Engineer: A surface that mixes oily side chains with charged ones poses a double problem: a binder has to cover the first kind without stranding the second away from water. Our site of this sort is on the putative protein adenylyltransferase MJ0435, and the binder is a nanobody.

The target sequence: MNINEIKRKIIPILLKHGVKRASIFGSYARNEQKETSDIDILVEFGEGKSLLDLVRLKYELEEVLGKEVDVLTYNSIHPLLKDRILNEAVDVL

The starting nanobody: QLQLVESGGGLVQAGGSMRLSCAASRNVDDYIMGWHRQAPGKQRELVAKIFEGFSRYADSVKGRFTISRDNTKNTVYLQMNSLKVEDTAVYYCAALDVDLGIQYWGQGTQVTVSS

Backbone model:
Amino acid sequence: MNINEIKRKIIPILLKHGVKRASIFGSYARNEQKETSDIDILVEFGEGKSLLDLVRLKYELEEVLGKEVDVLTYNSIHPLLKDRILNEAVDVL
Amino acid sequence: QLQLVESGGGLVQAGGSMRLSCAASRNVDDYIMGWHRQAPGKQRELVAKIFEGFSRYADSVKGRFTISRDNTKNTVYLQMNSLKVEDTAVYYCAALDVDLGIQYWGQGTQVTVSS
Repeated sequence: MNINEIKRKIIPILLKHGVKRASIFGSYARNEQKETSDIDILVEFGEGKSLLDLVRLKYELEEVLGKEVDVLTYNSIHPLLKDRILNEAVDVL
Repeated sequence: QLQLVESGGGLVQAGGSMRLSCAASRNVDDYIMGWHRQAPGKQRELVAKIFEGFSRYADSVKGRFTISRDNTKNTVYLQMNSLKVEDTAVYYCAALDVDLGIQYWGQGTQVTVSS
């Protein structure tokens, strides 16, 4: 599954869950993924969203993609990794 | 390459309704389609976007505006109900190419809501 197929599958789910912005980062953004690689997604929620909403989004994304998905918010990026992650990120939404 | 042409704007009284249309020059199935607006002296802001029947709205228009699309006509609509004076703006159709990440814009249509 390539990055464009991932984008098309996840955009409807992101919109349903009230996501304002989203990007793919990590090995899929670098085209270095292996079959066992997780899909790494950055999201920014709209207002009124909680950590439970993040967990619900993660589960639905994993169900649609058939792979493990790591969902981070922009606020949760480790400061030492922030520039690397944001520079490699591929915009989705 | 992709051209977007808005229509349907004009003058309407507060509490009234208006429907904007955006015709695309080609198939837009793989685009996130949307509407943005820019009031005088303000930055352009998102109003609504849609992809595959799923949509998101700005908080200020939720429950009053509806985005929809007719893929057989390559057209996106914005139904605006219960209009307020603060909805006065130039409304722009937008398309984001999912694969390439390229954003396309229409030329805009003026909506003026009078009290």

Analyst: Every structure and outcome we discuss is computed, not measured. For the starting nanobody, the prediction finds no reliable position on the target.

Engineer: The first design puts arginine in place of Leu96, in the nanobody's CDR3 loop. What happens?

Analyst: Leu96 has no contacts we can trust for comparison. The design comes out ahead in the prediction and becomes the parent sequence, the one that new mutations build on. Arg96 forms a salt bridge with the target's Asp91, and that charge pair probably helps fix the nanobody's orientation.

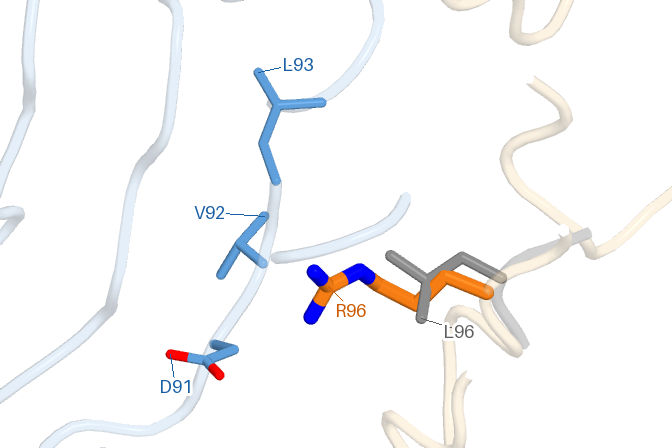
Arginine in place of Leu96 near target Asp91, Val92 and Leu93, with the old side chain gray, the new one orange and target residues blue. These views use one predicted model apiece and draw its polar contacts as dashes; the text follows the consensus of the predictions, so the two can differ.

Engineer: What about threonine in place of Ile32, in CDR1?

Analyst: Ile32 rests against the target's Ile11 and Leu93. With threonine, the design falls far behind and has no dependable placement. A smaller side chain bearing a hydroxyl is probably a poor partner for those hydrocarbons.

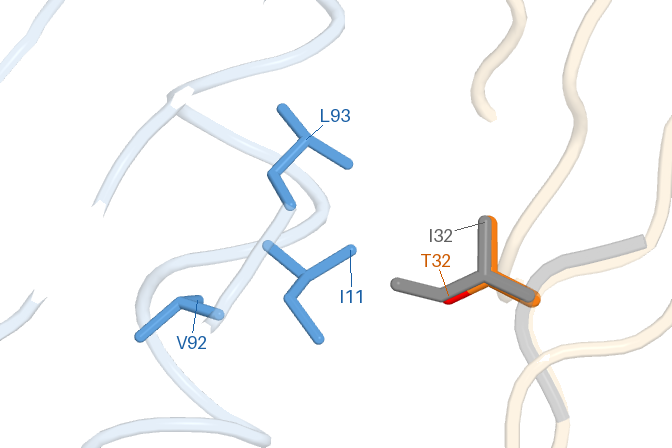
Threonine in place of Ile32, beside target Ile11, Val92 and Leu93.

Engineer: And phenylalanine in place of Ile32, facing the same target pair?

Analyst: That lands far behind too, without a credible complex. Hydrophobicity alone seems insufficient, since a broad, rigid ring may not fit where the branched chain does.

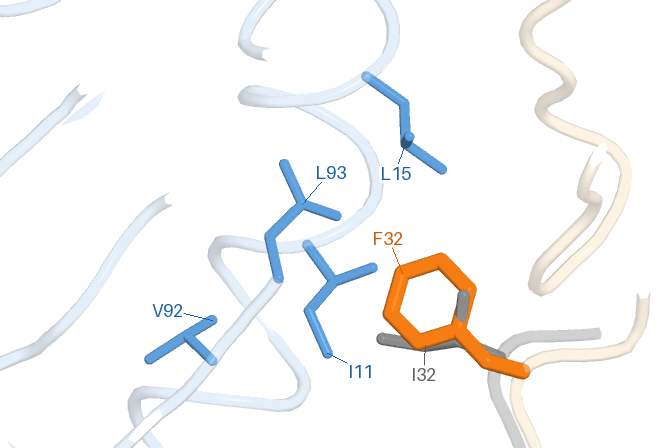
Phenylalanine in place of Ile32, with target Ile11, Leu15, Val92 and Leu93.

Engineer: Moving to CDR2, how does aspartate in place of Phe54 fare?

Analyst: Phe54 lies over Pro12 and Leu15 on a target helix. The prediction puts this design far behind and cannot settle where it sits. Aspartate likely gives up the ring's nonpolar cover while bringing a charge to residues that cannot compensate for it.

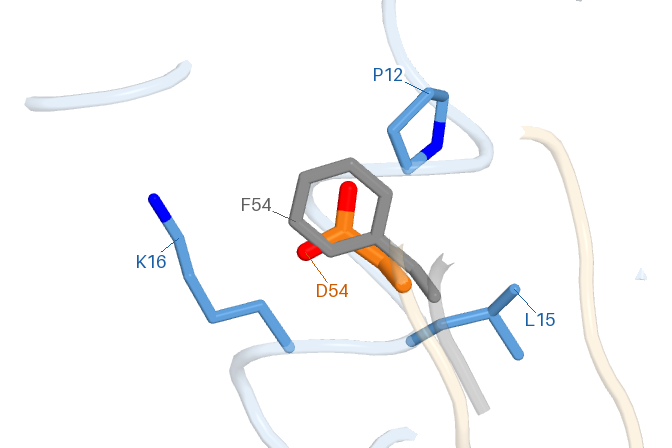
Aspartate in place of Phe54, near target Pro12, Leu15 and Lys16.

Engineer: Suppose CDR2 takes tryptophan in place of Glu52 and leucine in place of Phe54.

Analyst: Glu52 only grazes the target's Pro12, while Phe54 covers that proline and Leu15. Together the mutations come out far behind, leaving the complex uncertain. Tryptophan's bulk or the missing phenyl ring could be responsible, and this design cannot separate them.

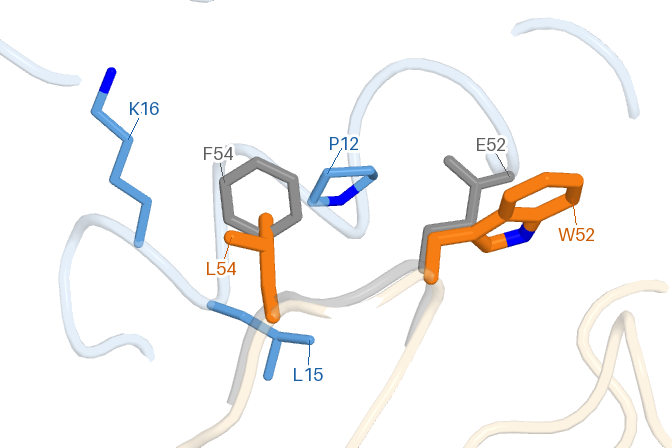
Tryptophan in place of Glu52 and leucine in place of Phe54, with target Pro12, Leu15 and Lys16.

Engineer: What of glutamate in place of Asp30, in CDR1, with methionine in place of Glu52?

Analyst: Asp30 lies against the target's Arg8 and forms a salt bridge with it, while Glu52 has just its glancing contact. This pair comes out behind, with no well-defined position. Glutamate keeps the charge, so its extra length may matter, but the methionine could equally be the cause.

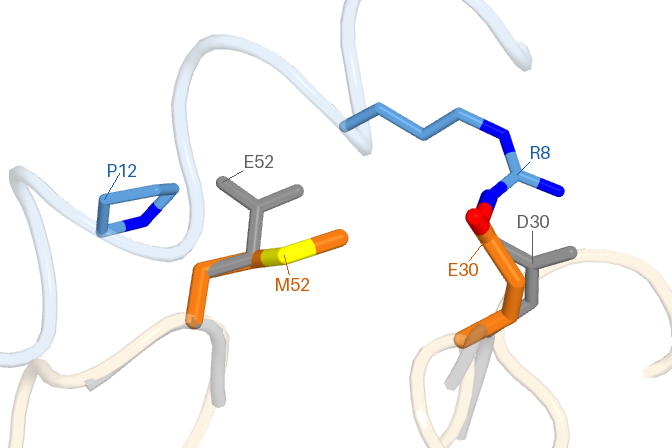
Glutamate in place of Asp30 and methionine in place of Glu52, near target Arg8 and Pro12.

Engineer: How about tyrosine in place of Phe51, in CDR2, and glutamine in place of Val98, in CDR3?

Analyst: Phe51 sits on the target's Ile11 and Pro12. Val98 also touches that isoleucine and makes a backbone hydrogen bond to target Lys7. The design comes out behind the parent sequence. Both new residues keep those contacts, but the nanobody's Asp99 loses its contact with target Asn4 and its own backbone hydrogen bond to Lys7. Glutamine may disturb its neighbor, though neither mutation is tested alone.

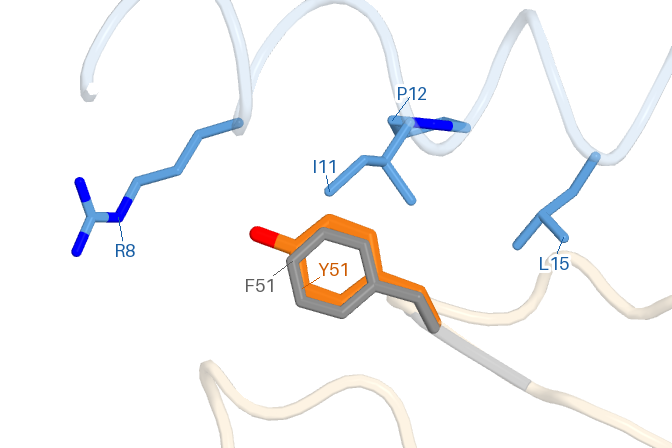
Tyrosine in place of Phe51, with target Arg8, Ile11, Pro12 and Leu15.

Engineer: What does glutamate in place of Arg96 do?

Analyst: Arg96 is the partner of the target's Asp91. Reversing the charge leaves the design far behind, and no convincing arrangement emerges. Two carboxylates would be expected to repel, which supports a role for the salt bridge.

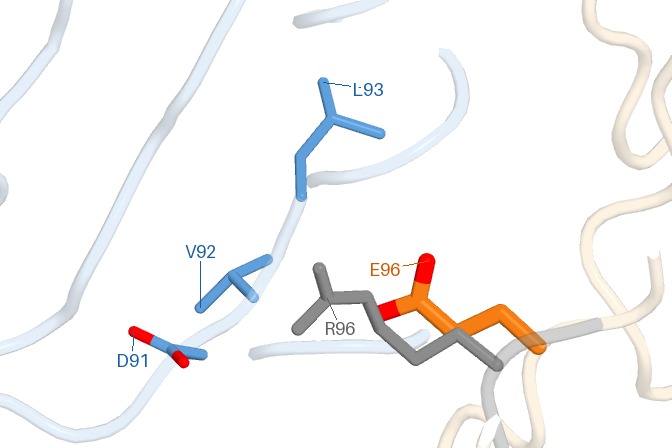
Glutamate in place of Arg96, near target Asp91, Val92 and Leu93.

Engineer: And phenylalanine in place of Lys49, in CDR2?

Analyst: Lys49 only brushes the target's Leu15, Lys20 and Leu93. The design comes out far behind, with its placement unresolved. Such light contacts don't explain so large a loss, though a ring might crowd a space that a flexible lysine can thread.

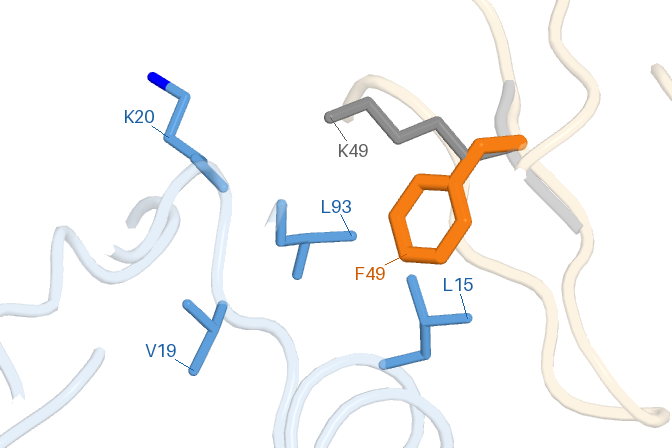
Phenylalanine in place of Lys49, laid onto the earlier design's pose, with target Leu15, Val19, Lys20 and Leu93.

Engineer: Back in CDR1, what about valine in place of Ile32?

Analyst: That trims one carbon from the side chain touching target Ile11 and Leu93. It comes out behind, by less than threonine or phenylalanine, and also lacks a reliable position. Taken together, the three suggest that this spot needs isoleucine's size and shape as well as its nonpolar character.

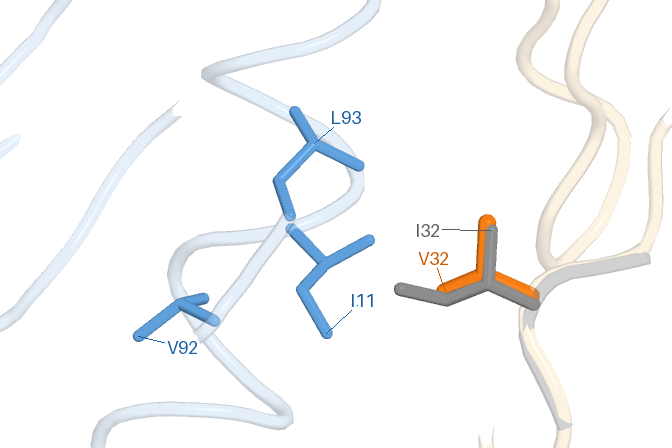
Valine in place of Ile32, beside target Ile11, Val92 and Leu93.

Engineer: Take proline in place of Phe54, with threonine in place of Asp99 in CDR3.

Analyst: Phe54 covers target Pro12 and Leu15. Asp99 touches target Asn4, makes a backbone hydrogen bond to Lys7 and pairs with the charge of Arg8. The prediction places this design far behind and gives no trustworthy complex. Proline removes the aromatic ring and restricts the backbone, while threonine removes a charge, so either could contribute.

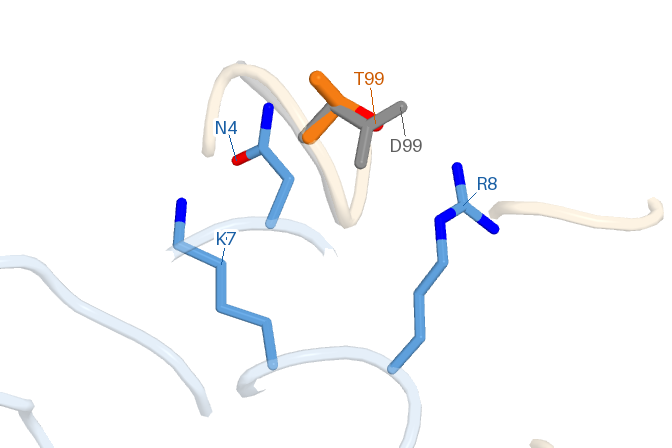
Threonine in place of Asp99, laid onto the earlier design's pose, with target Asn4, Lys7 and Arg8.

Engineer: How does isoleucine in place of Val98 compare?

Analyst: Val98 has its backbone hydrogen bond to target Lys7 and its contact with Ile11. The design comes out about level, so the parent sequence keeps valine. Isoleucine preserves both interactions and also reaches target Arg8. There seems to be room for another carbon, but little benefit from it.

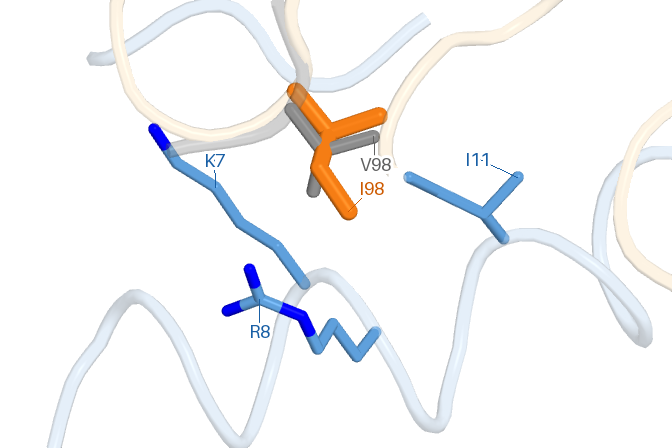
Isoleucine in place of Val98, near target Lys7, Arg8 and Ile11.

Engineer: What about tryptophan in place of Arg96, the residue paired with target Asp91?

Analyst: It falls far behind, and the nanobody has no clear resting place. Leucine, glutamate and tryptophan all trail arginine here, which suggests that positive charge matters more than bulk.

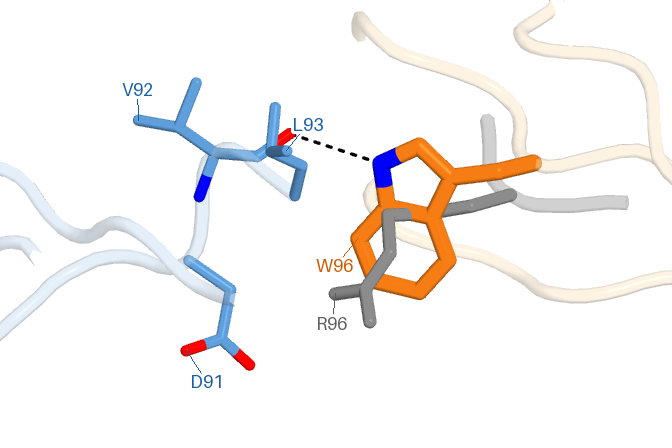
Tryptophan in place of Arg96, with target Asp91, Val92 and Leu93.

Engineer: And leucine in place of Arg56, in CDR2?

Analyst: Arg56 lies along the target's Gly18, Val19 and Lys20, hydrogen bonding to the backbone of the first two. This design comes out far ahead in the prediction and becomes the parent sequence, with Arg96 retained. Leu56 gives up those hydrogen bonds but still touches the same residues and adds target Leu15.

Elsewhere, the nanobody's framework Leu46 now meets target Lys20, its Lys49 hydrogen bonds to that residue's backbone, and its Val98 reaches target Arg8. A compact, neutral side chain probably extends the hydrophobic patch and lets the surfaces settle closer. Removing a positive charge beside a target lysine may also help.

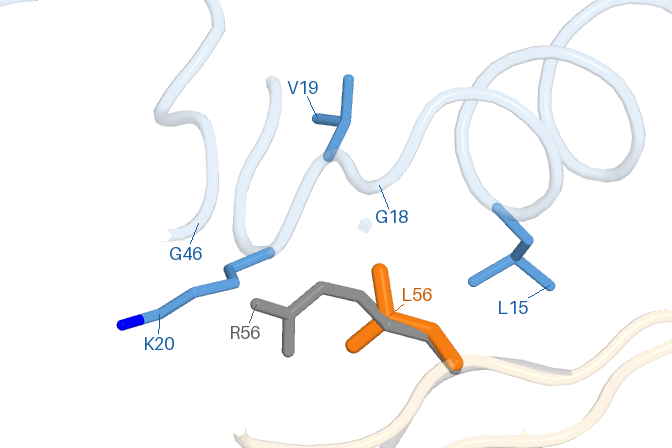
Leucine in place of Arg56, with target Leu15, Gly18, Val19, Lys20 and Gly46.

Engineer: From that parent sequence, what does arginine in place of Phe51 give?

Analyst: Phe51 covers target Ile11 and Pro12. With arginine the design drops far behind and cannot be placed with confidence. The likely cost is a charge on a nonpolar patch, close to the target's positive Arg8.

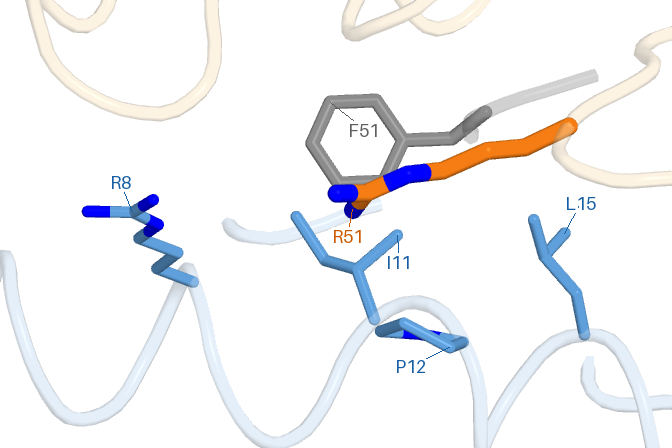
Arginine in place of Phe51, near target Arg8, Ile11, Pro12 and Leu15.

Engineer: What about tyrosine in place of Phe51 together with glycine in place of Asp99?

Analyst: Phe51 has those same contacts, and Asp99 still engages target Asn4, Lys7 and Arg8. The pair comes out ahead, and both mutations join the parent sequence. Tyr51 stays on target Ile11 and Pro12. Gly99 merely skims the aspartate's former partners, without the hydrogen bond or salt bridge, while the nanobody's Val98 gains packing against target Lys7.

Glycine's flexibility may let CDR3 sit more comfortably, but neither mutation can take sole credit. Tyrosine also appears in the earlier design that falls behind, with a different companion mutation and parent sequence.

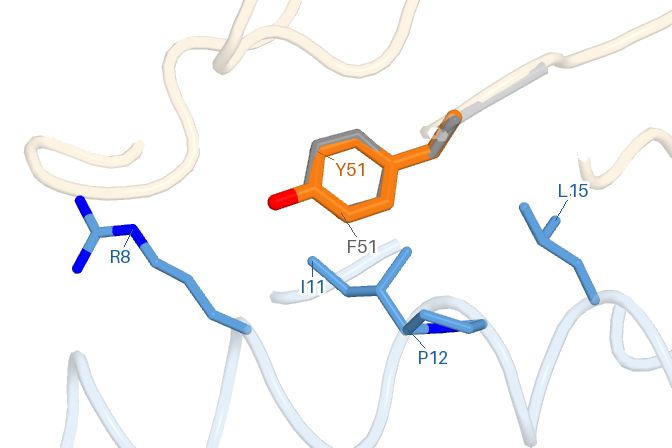
Tyrosine in place of Phe51, beside target Arg8, Ile11, Pro12 and Leu15.

Engineer: And leucine in place of Tyr51?

Analyst: Tyr51 rests on target Ile11 and Pro12. Leucine comes out far behind, with no settled complex. Since both arginine and leucine fare poorly here, a flat aromatic face is probably what suits this spot, and such rings often stack well against proline.

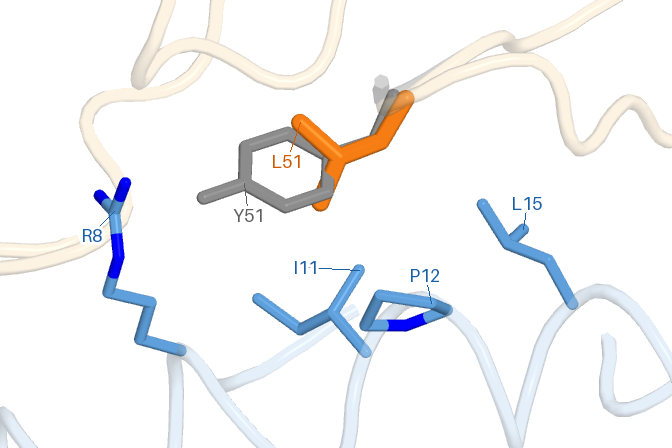
Leucine in place of Tyr51, with target Arg8, Ile11, Pro12 and Leu15.

Engineer: Which design is best overall?

Analyst: The one with tyrosine in place of Phe51, leucine in place of Arg56, arginine in place of Leu96 and glycine in place of Asp99. It comes out far ahead of the start, and its interface is predicted with confidence.

Its sequence: QLQLVESGGGLVQAGGSMRLSCAASRNVDDYIMGWHRQAPGKQRELVAKIYEGFSLYADSVKGRFTISRDNTKNTVYLQMNSLKVEDTAVYYCAARDVGLGIQYWGQGTQVTVSS

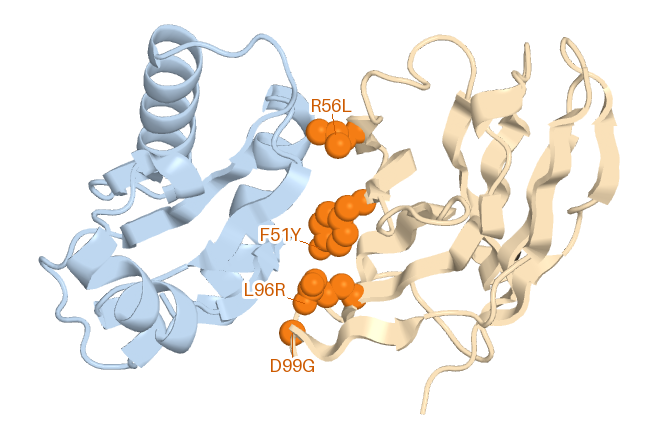
The whole final complex, with the target pale blue, the nanobody pale orange and the side chains that differ from the start as orange spheres.

Engineer: So what does this target want from a binder?

Analyst: The predictions favor closely fitted nonpolar cover for the target's Ile11, Pro12, Leu15 and Leu93. On the nanobody, that means isoleucine at 32, an aromatic ring at 51, leucine at 56, and valine or isoleucine at 98, which also makes a backbone hydrogen bond to target Lys7. Phenylalanine at 54 looks worth keeping, though only aspartate is tested there alone.

Around that center they favor matched polar partners: the nanobody's Arg96 with target Asp91, its Lys49 with the backbone of target Lys20 and, less certainly, its Asp30 with target Arg8. The salt bridge from position 99 appears dispensable. In the framework, Leu46 adds contact with target Lys20, while Asp59 sits near the like charge of target Glu47, a possible weakness that remains untested.

They disfavor charged side chains at nanobody positions 51, 54 and 56, a smaller or bulkier residue at 32, a phenyl ring at 49, and loss of the positive charge at 96.